User: Which surface does this 70-residue minibinder cover on UPF0102 protein CK544_05325, from Planctomycetota?

Target: MCAAFPPHRHGREDFAHTLAAMEPTSNSLSRAEIGVAGERAAAQYLADRGYTVMERNLRIGDDEADIVAMAPGGAVAIVEVKTRRGPWNPEERVDAVKQGNLVRLAATLLERPEFHDRMFQFDVVAVSVETDGTLTVLHWPHAFDAGGTPW

Starting binder: MKVLELDKLNPEDRKIVSEVMNKARKALGNGKPPEKAVIAIDDAETLRKALSGLPSEEVDKVVKIFEASQ

Predicted complex (target, then binder):
Amino acid sequence: MCAAFPPHRHGREDFAHTLAAMEPTSNSLSRAEIGVAGERAAAQYLADRGYTVMERNLRIGDDEADIVAMAPGGAVAIVEVKTRRGPWNPEERVDAVKQGNLVRLAATLLERPEFHDRMFQFDVVAVSVETDGTLTVLHWPHAFDAGGTPW
Amino acid sequence: MKVLELDKLNPEDRKIVSEVMNKARKALGNGKPPEKAVIAIDDAETLRKALSGLPSEEVDKVVKIFEASQ
């Protein structure tokens, strides 16, 4: 098999020295690592709820969607993922500028053949990552719409 | 992971949970709480920890509704 890596769990010197030197500190994840963990958790949560994840971190010009997924009813969900270490802050929100950016991204996607004639929805998924690695997911399907911020 | 879907709750419980989730997510100018939302979490203790930045009386109510829905 692959002699160059350590699947015998080879605490394998080259594998082990790389992993040990690069392993995160015990309970401390960087902000970027928290964001990656949160996006992975959101994608898995959506899949478990019957969504089909189509894209992650889709960038079109200056607009970026964290997840693009087909919802169980056939609508395309543009999903904003908010990740936080610890308990949720009451002041957190998706502001009007971000909402406008996501609406613009959806309009661009509507021009593509695979999205033509699809209904779009804008979801928010909030992931709280605890120090022990447990996750809480809060999900707001249809959090806002293209007509503005009625939410 | 256990799931609480707001739109499956009776109206009184839905109002309670939606107001807490709205606070957990943002303070909007017109303040209308969402009618649809989902909480996905391993257990009630973890839910309480995730909401611990909110008033404890409201968190207690949401946790009780979560437990009763399971």

Advisor: It covers the target strand around T136 to W140, the helix face bearing Y45 and R49, and the loop around W88. The binder's second strand pairs with that target strand, and its first helix lies against target L138 and W140. All structures and effects on binding described here are computed predictions, not laboratory measurements.

User: Taking each step against the best design so far, what does E5D do?

Advisor: Binder E5, in the first strand, forms a salt bridge with target R49. The substitution is expected to hurt. The variant cannot be placed reliably on the target, so its contacts are unknown. Aspartate keeps the charge but may be too short.

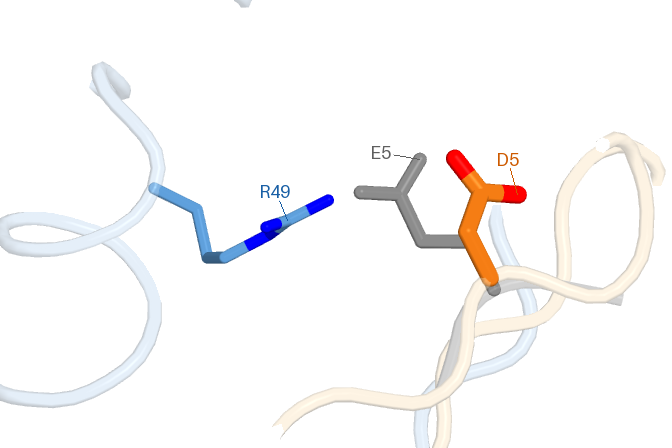
E5D overlaid on the earlier pose near target R49, with the old side chain gray, the new one orange and target residues blue. These views use one predicted model apiece and draw its polar contacts as dashes; the text follows the consensus of the predictions, so the two can differ.

User: What about A24I?

Advisor: Binder A24, in the first helix, only grazes target W88 and N89. The modelled interface improves greatly, and A24I is carried forward. Isoleucine nestles against target W88, L138 and W140, probably filling a hydrophobic space that alanine leaves open. Binder M1 also gains contact with target L135.

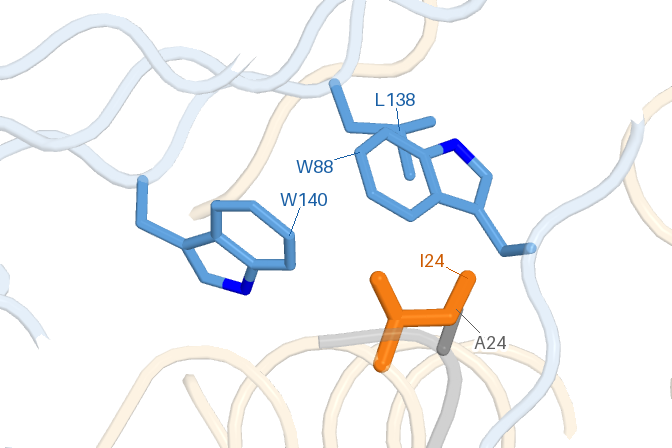
A24I with target W88, L138 and W140.

User: And V38I, K49D and L54E together?

Advisor: Binder V38, in the second strand, touches target Y45 and R49 and pairs with the H139 backbone. Binder K49, in the second helix, skims target P87, E130 and D132, while loop residue L54 rests on target P90. This step is expected to hurt. I38 keeps the pairing and Y45, but D49 sits near the like-charged target E130, and E54 has no stable partner. Repulsion and lost packing may both contribute.

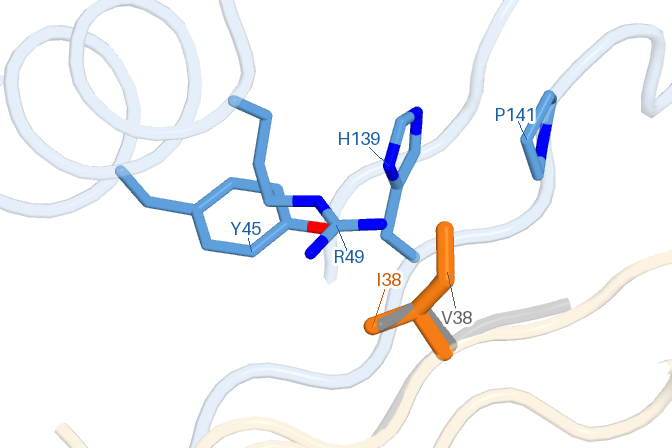
V38I with target Y45, R49, H139 and P141.

User: How do L28W, N30W and A37H fare?

Advisor: Binder L28, in the first helix, contacts target K82, V94 and W140. In the following loop, N30 meets target P150, and A37 brushes target H139 to P141. The modelled interface deteriorates sharply. Both tryptophans find contacts, but the binder shifts and its M1 and E5 lose packing. The added bulk may force the move, though no single substitution can be blamed.

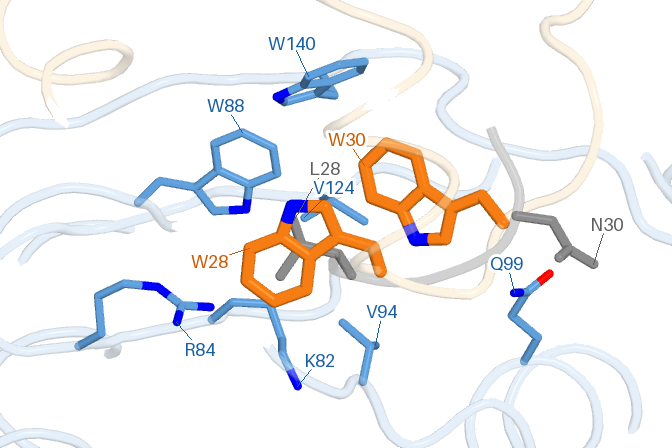
L28W and N30W with target K82, W88, V94, V124 and W140.

User: What happens with I24M, L28H and L54I?

Advisor: Binder I24 lies against target W88, L138 and W140, L28 against K82, V94 and W140, and L54 against P90. The combination is expected to hurt. M24 keeps its neighbours, but neither H28 nor I54 holds a steady contact, which suggests that lost hydrophobic packing is the cost.

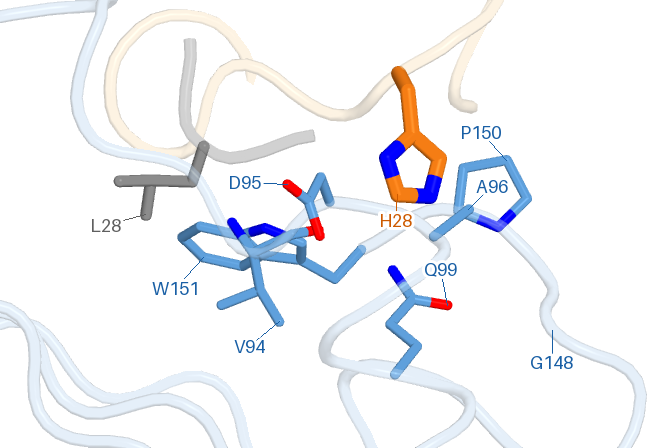
L28H near target V94, Q99 and W151, with the old binder overlaid on the new pose.

User: And R25Y?

Advisor: Binder R25, in the first helix, leans on target W140 and hydrogen-bonds to the A143 backbone. Tyrosine is expected to hurt badly. No dependable pose emerges, so it is only a guess that a rigid ring cannot reproduce arginine's flexible reach.

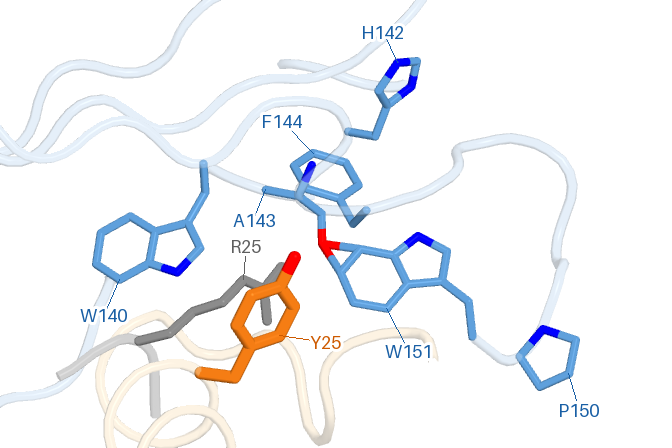
R25Y with target W140, H142, A143 and F144.

User: What about N30L, G31S and K49R?

Advisor: Binder N30 touches target P150, its loop neighbour G31 has no regular partner, and K49 only skims the target. The modelled interface improves, and all three substitutions are carried forward. L30 settles on target V124, W140 and A143, while S31 grazes A143 and F144. Binder R49 forms salt bridges with target E130 and D132 and a hydrogen bond with T134. Binder L28, G29 and K32 also gain hydrogen bonds through their backbones. Hydrophobic burial and charge pairing are both plausible causes, but their shares cannot be separated.

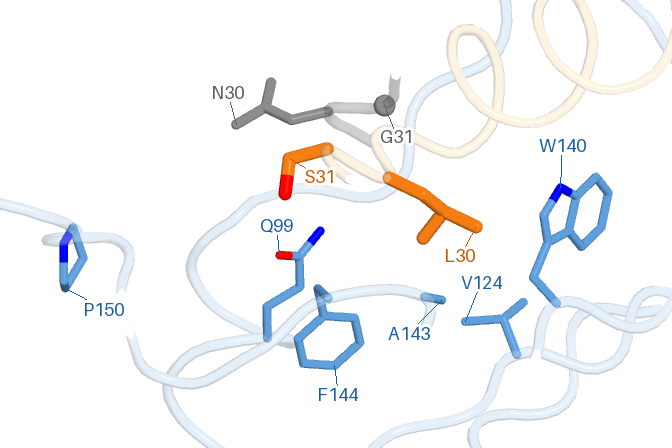
N30L and G31S with target V124, W140, A143, F144 and P150.

User: How about A37Q, I41H and S52L?

Advisor: Binder A37 brushes target H139 to P141, I41 in the second strand rests on target T136, and S52 in the second helix grazes target P87. This step is expected to hurt. Q37 hydrogen-bonds to target W140, and the other two keep their neighbours. However, binder M21 loses target W140, A27 loses P90, and A50 loses its backbone bond to W88, which may outweigh the gains.

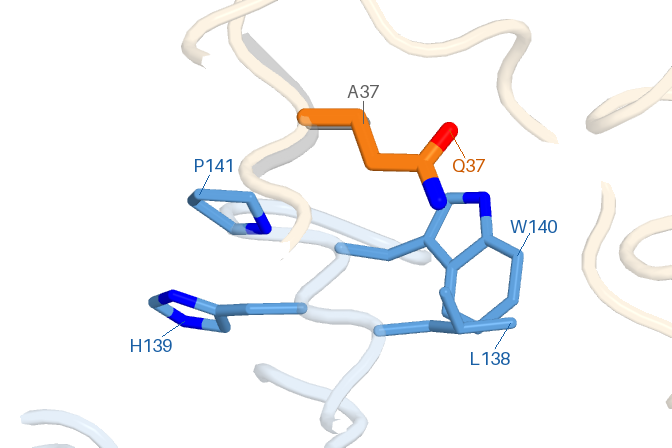
A37Q with target L138, H139, W140 and P141.

User: What does M21F do?

Advisor: Binder M21, in the first helix, sits against target L138 and W140. With phenylalanine, the modelled interface deteriorates. The ring touches the same residues, but binder I24 loses target L138, so the stiffer side chain probably crowds its neighbour.

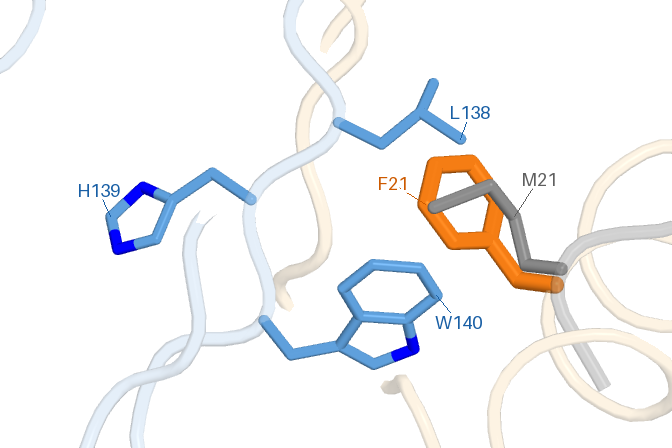
M21F with target L138, H139 and W140.

User: And K26Q?

Advisor: Binder K26, also in the first helix, makes only glancing contact with target R93. The modelled interface is essentially unchanged, and lysine stays. Glutamine is just as peripheral, which likely explains the indifference.

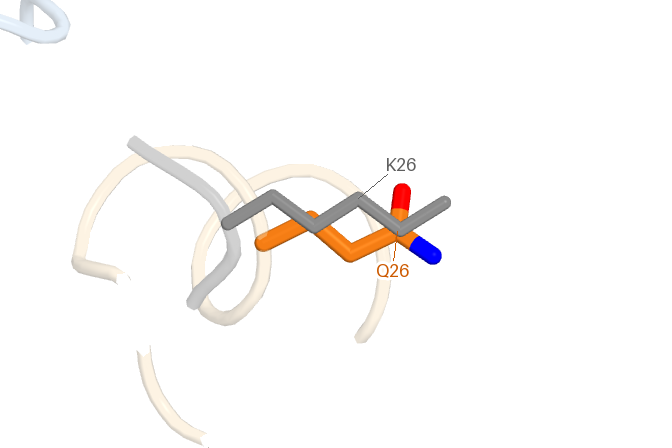
K26Q, with no target residue near enough to draw.

User: What about V38L?

Advisor: Binder V38 touches target Y45 and pairs with the H139 backbone. The substitution is expected to hurt severely. Leucine keeps the pairing but leaves Y45 for target H139 and P141, while binder E5, A27 and A50 lose contacts. A longer side chain here may disturb how the whole binder sits.

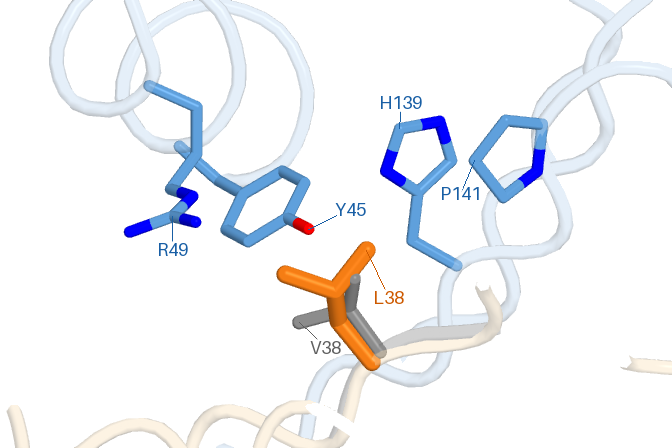
V38L with target Y45, R49, H139 and P141.

User: How does E5Q fare?

Advisor: Binder E5 has its salt bridge with target R49. Little change is expected, and glutamate stays. Glutamine still lies against that arginine and hydrogen-bonds to it. Taken with E5D, this suggests that length matters more than charge.

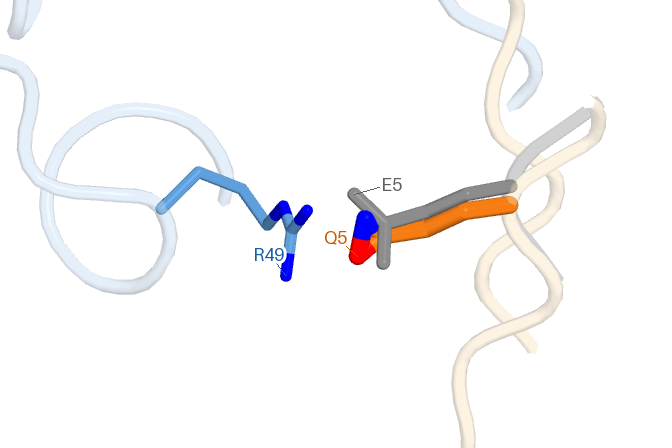
E5Q with target R49.

User: And I39L, A40L and L47V?

Advisor: In the binder's second strand, I39 contacts target L138, while A40 touches Y45 and pairs with the V137 backbone. Binder L47, in the second helix, grazes target T136. The modelled interface deteriorates greatly. Both new leucines keep those contacts, V47 loses touch, and binder M1 leaves target V137. These modest changes do not readily explain so large an effect.

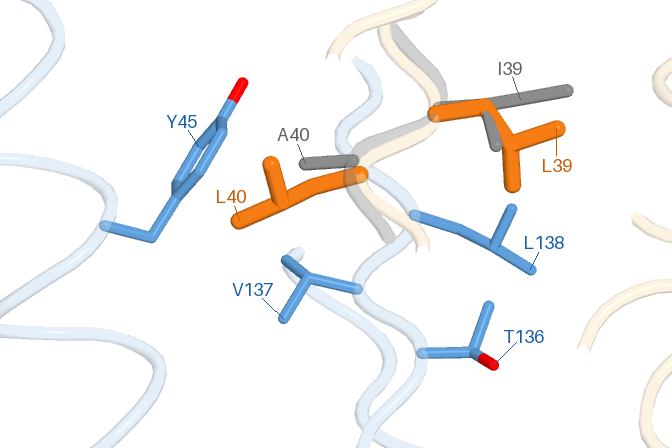
A40L and I39L with target Y45, T136, V137 and L138.

User: What happens with K32T, A37K and A40Y?

Advisor: Binder loop residue K32 lies along target H142 to F144, bonds to the A143 backbone and forms a salt bridge with D145. Binder A37 is marginal, and A40 meets target Y45 and V137. The set is expected to hurt. The binder moves: T32 hydrogen-bonds to target Q99, K37 has no lasting contact, and Y40 pairs with target H139 instead of V137. The lost lysine contacts and the altered strand register could each be responsible.

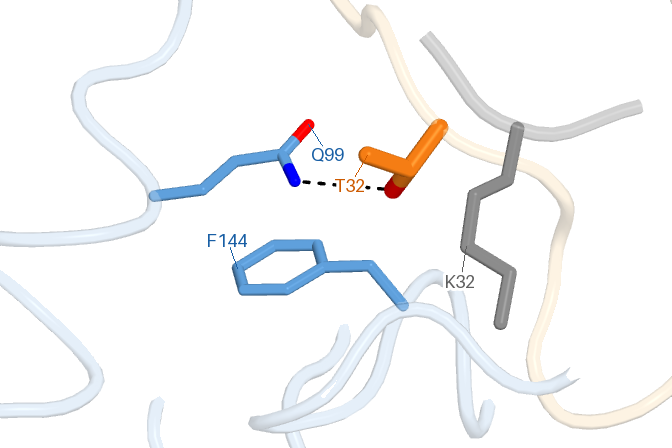
K32T near target Q99 and F144, with the old binder overlaid on the new pose.

User: What about V38A?

Advisor: Binder V38 has its side chain on target Y45 and its backbone paired with H139. The modelled interface holds about level, and valine stays. Alanine keeps only the backbone bond, with some contacts rearranging elsewhere. Since alanine and leucine both give up Y45, leucine's penalty more likely comes from its bulk.

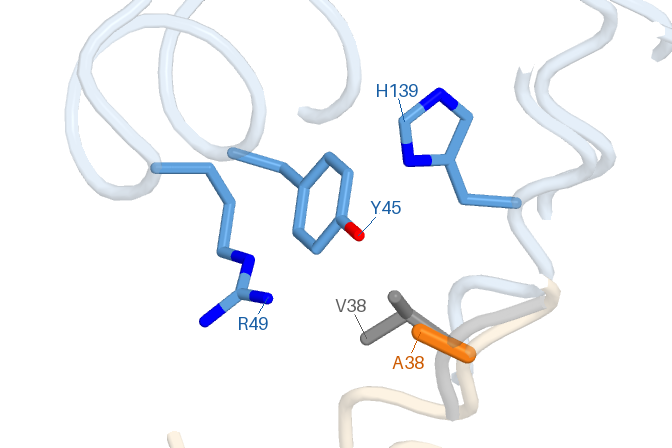
V38A with target Y45, R49 and H139.

User: And I39T?

Advisor: Binder I39 rests against target L138. Threonine is expected to hurt greatly. It still reaches L138, but binder R25 loses its packing against target W140. A smaller, polar side chain probably supports this hydrophobic cluster poorly.

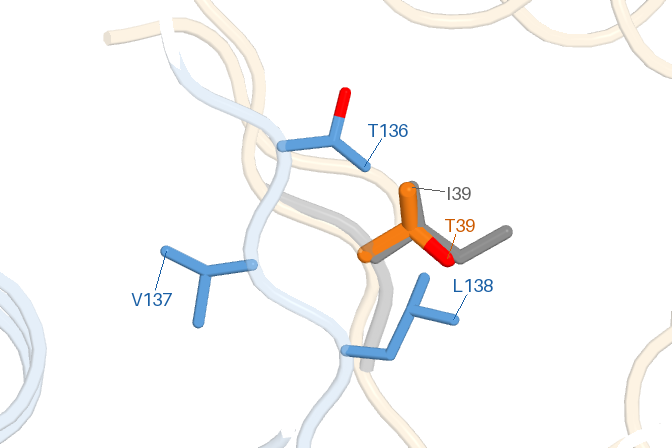
I39T with target T136, V137 and L138.

User: What does I41A do?

Advisor: Binder I41 contacts target T136. The modelled interface improves, and I41A joins the best design so far. Alanine still touches T136, while binder D42 gains packing with target T134 and hydrogen bonding to the L135 backbone. Less bulk may let the strand pairing extend. Similar D42 contacts appear in some poorer variants, however, so they do not guarantee a gain.

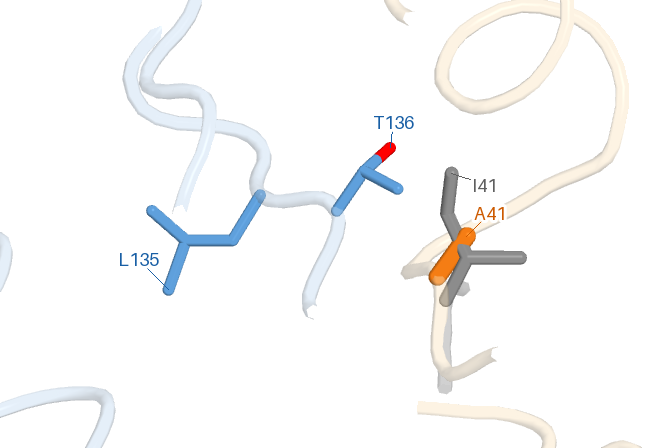
I41A with target L135 and T136.

User: How about D42K?

Advisor: Binder D42, in the loop after the second strand, touches target T134 and bonds to the L135 backbone. No clear change is expected, and aspartate stays. Lysine only grazes those residues, and binder T46 loses its contacts with them too. The contacts do not explain why this costs so little.

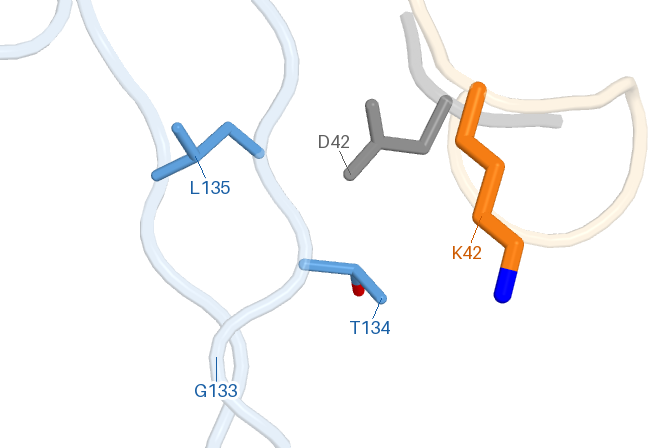
D42K with target G133, T134 and L135.

User: Which design is best overall?

Advisor: It carries A24I, N30L, G31S, I41A and K49R. Its modelled interface is confidently predicted and greatly improved over the start.

Final binder: MKVLELDKLNPEDRKIVSEVMNKIRKALGLSKPPEKAVIAADDAETLRRALSGLPSEEVDKVVKIFEASQ

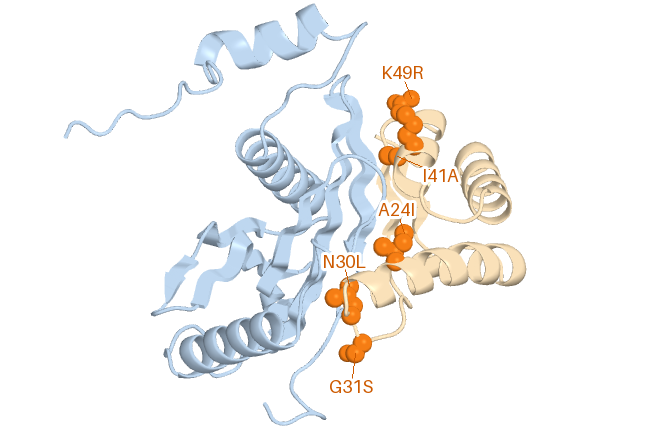
The final complex, with the target pale blue, the binder pale orange and side chains that differ from the start as orange spheres.

User: What does this target want from a binder?

Advisor: The predictions favor hydrophobic side chains fitted around target W88, L138 and W140. Isoleucine at binder position 24 gives the clearest gain, alongside M21, I39 and the long arginine at 25. They also favor backbone pairing with target L135 to H139, with valine or alanine at binder 38 and alanine at 41. Binder position 5 appears to need the reach of glutamate or glutamine to meet target R49.

Support for binder L28, L30, S31 and A40 comes only from combined substitutions. The same holds for positive charges at binder 32, facing target D145, and binder 49, facing target E130 and D132.

On the binder, the predictions argue against phenylalanine at 21, tyrosine at 25, a shortened side chain at 5, extra bulk at 38 and polar threonine at 39. Less certainly, they also disfavor large residues at 28 and 40 and an acid at 49.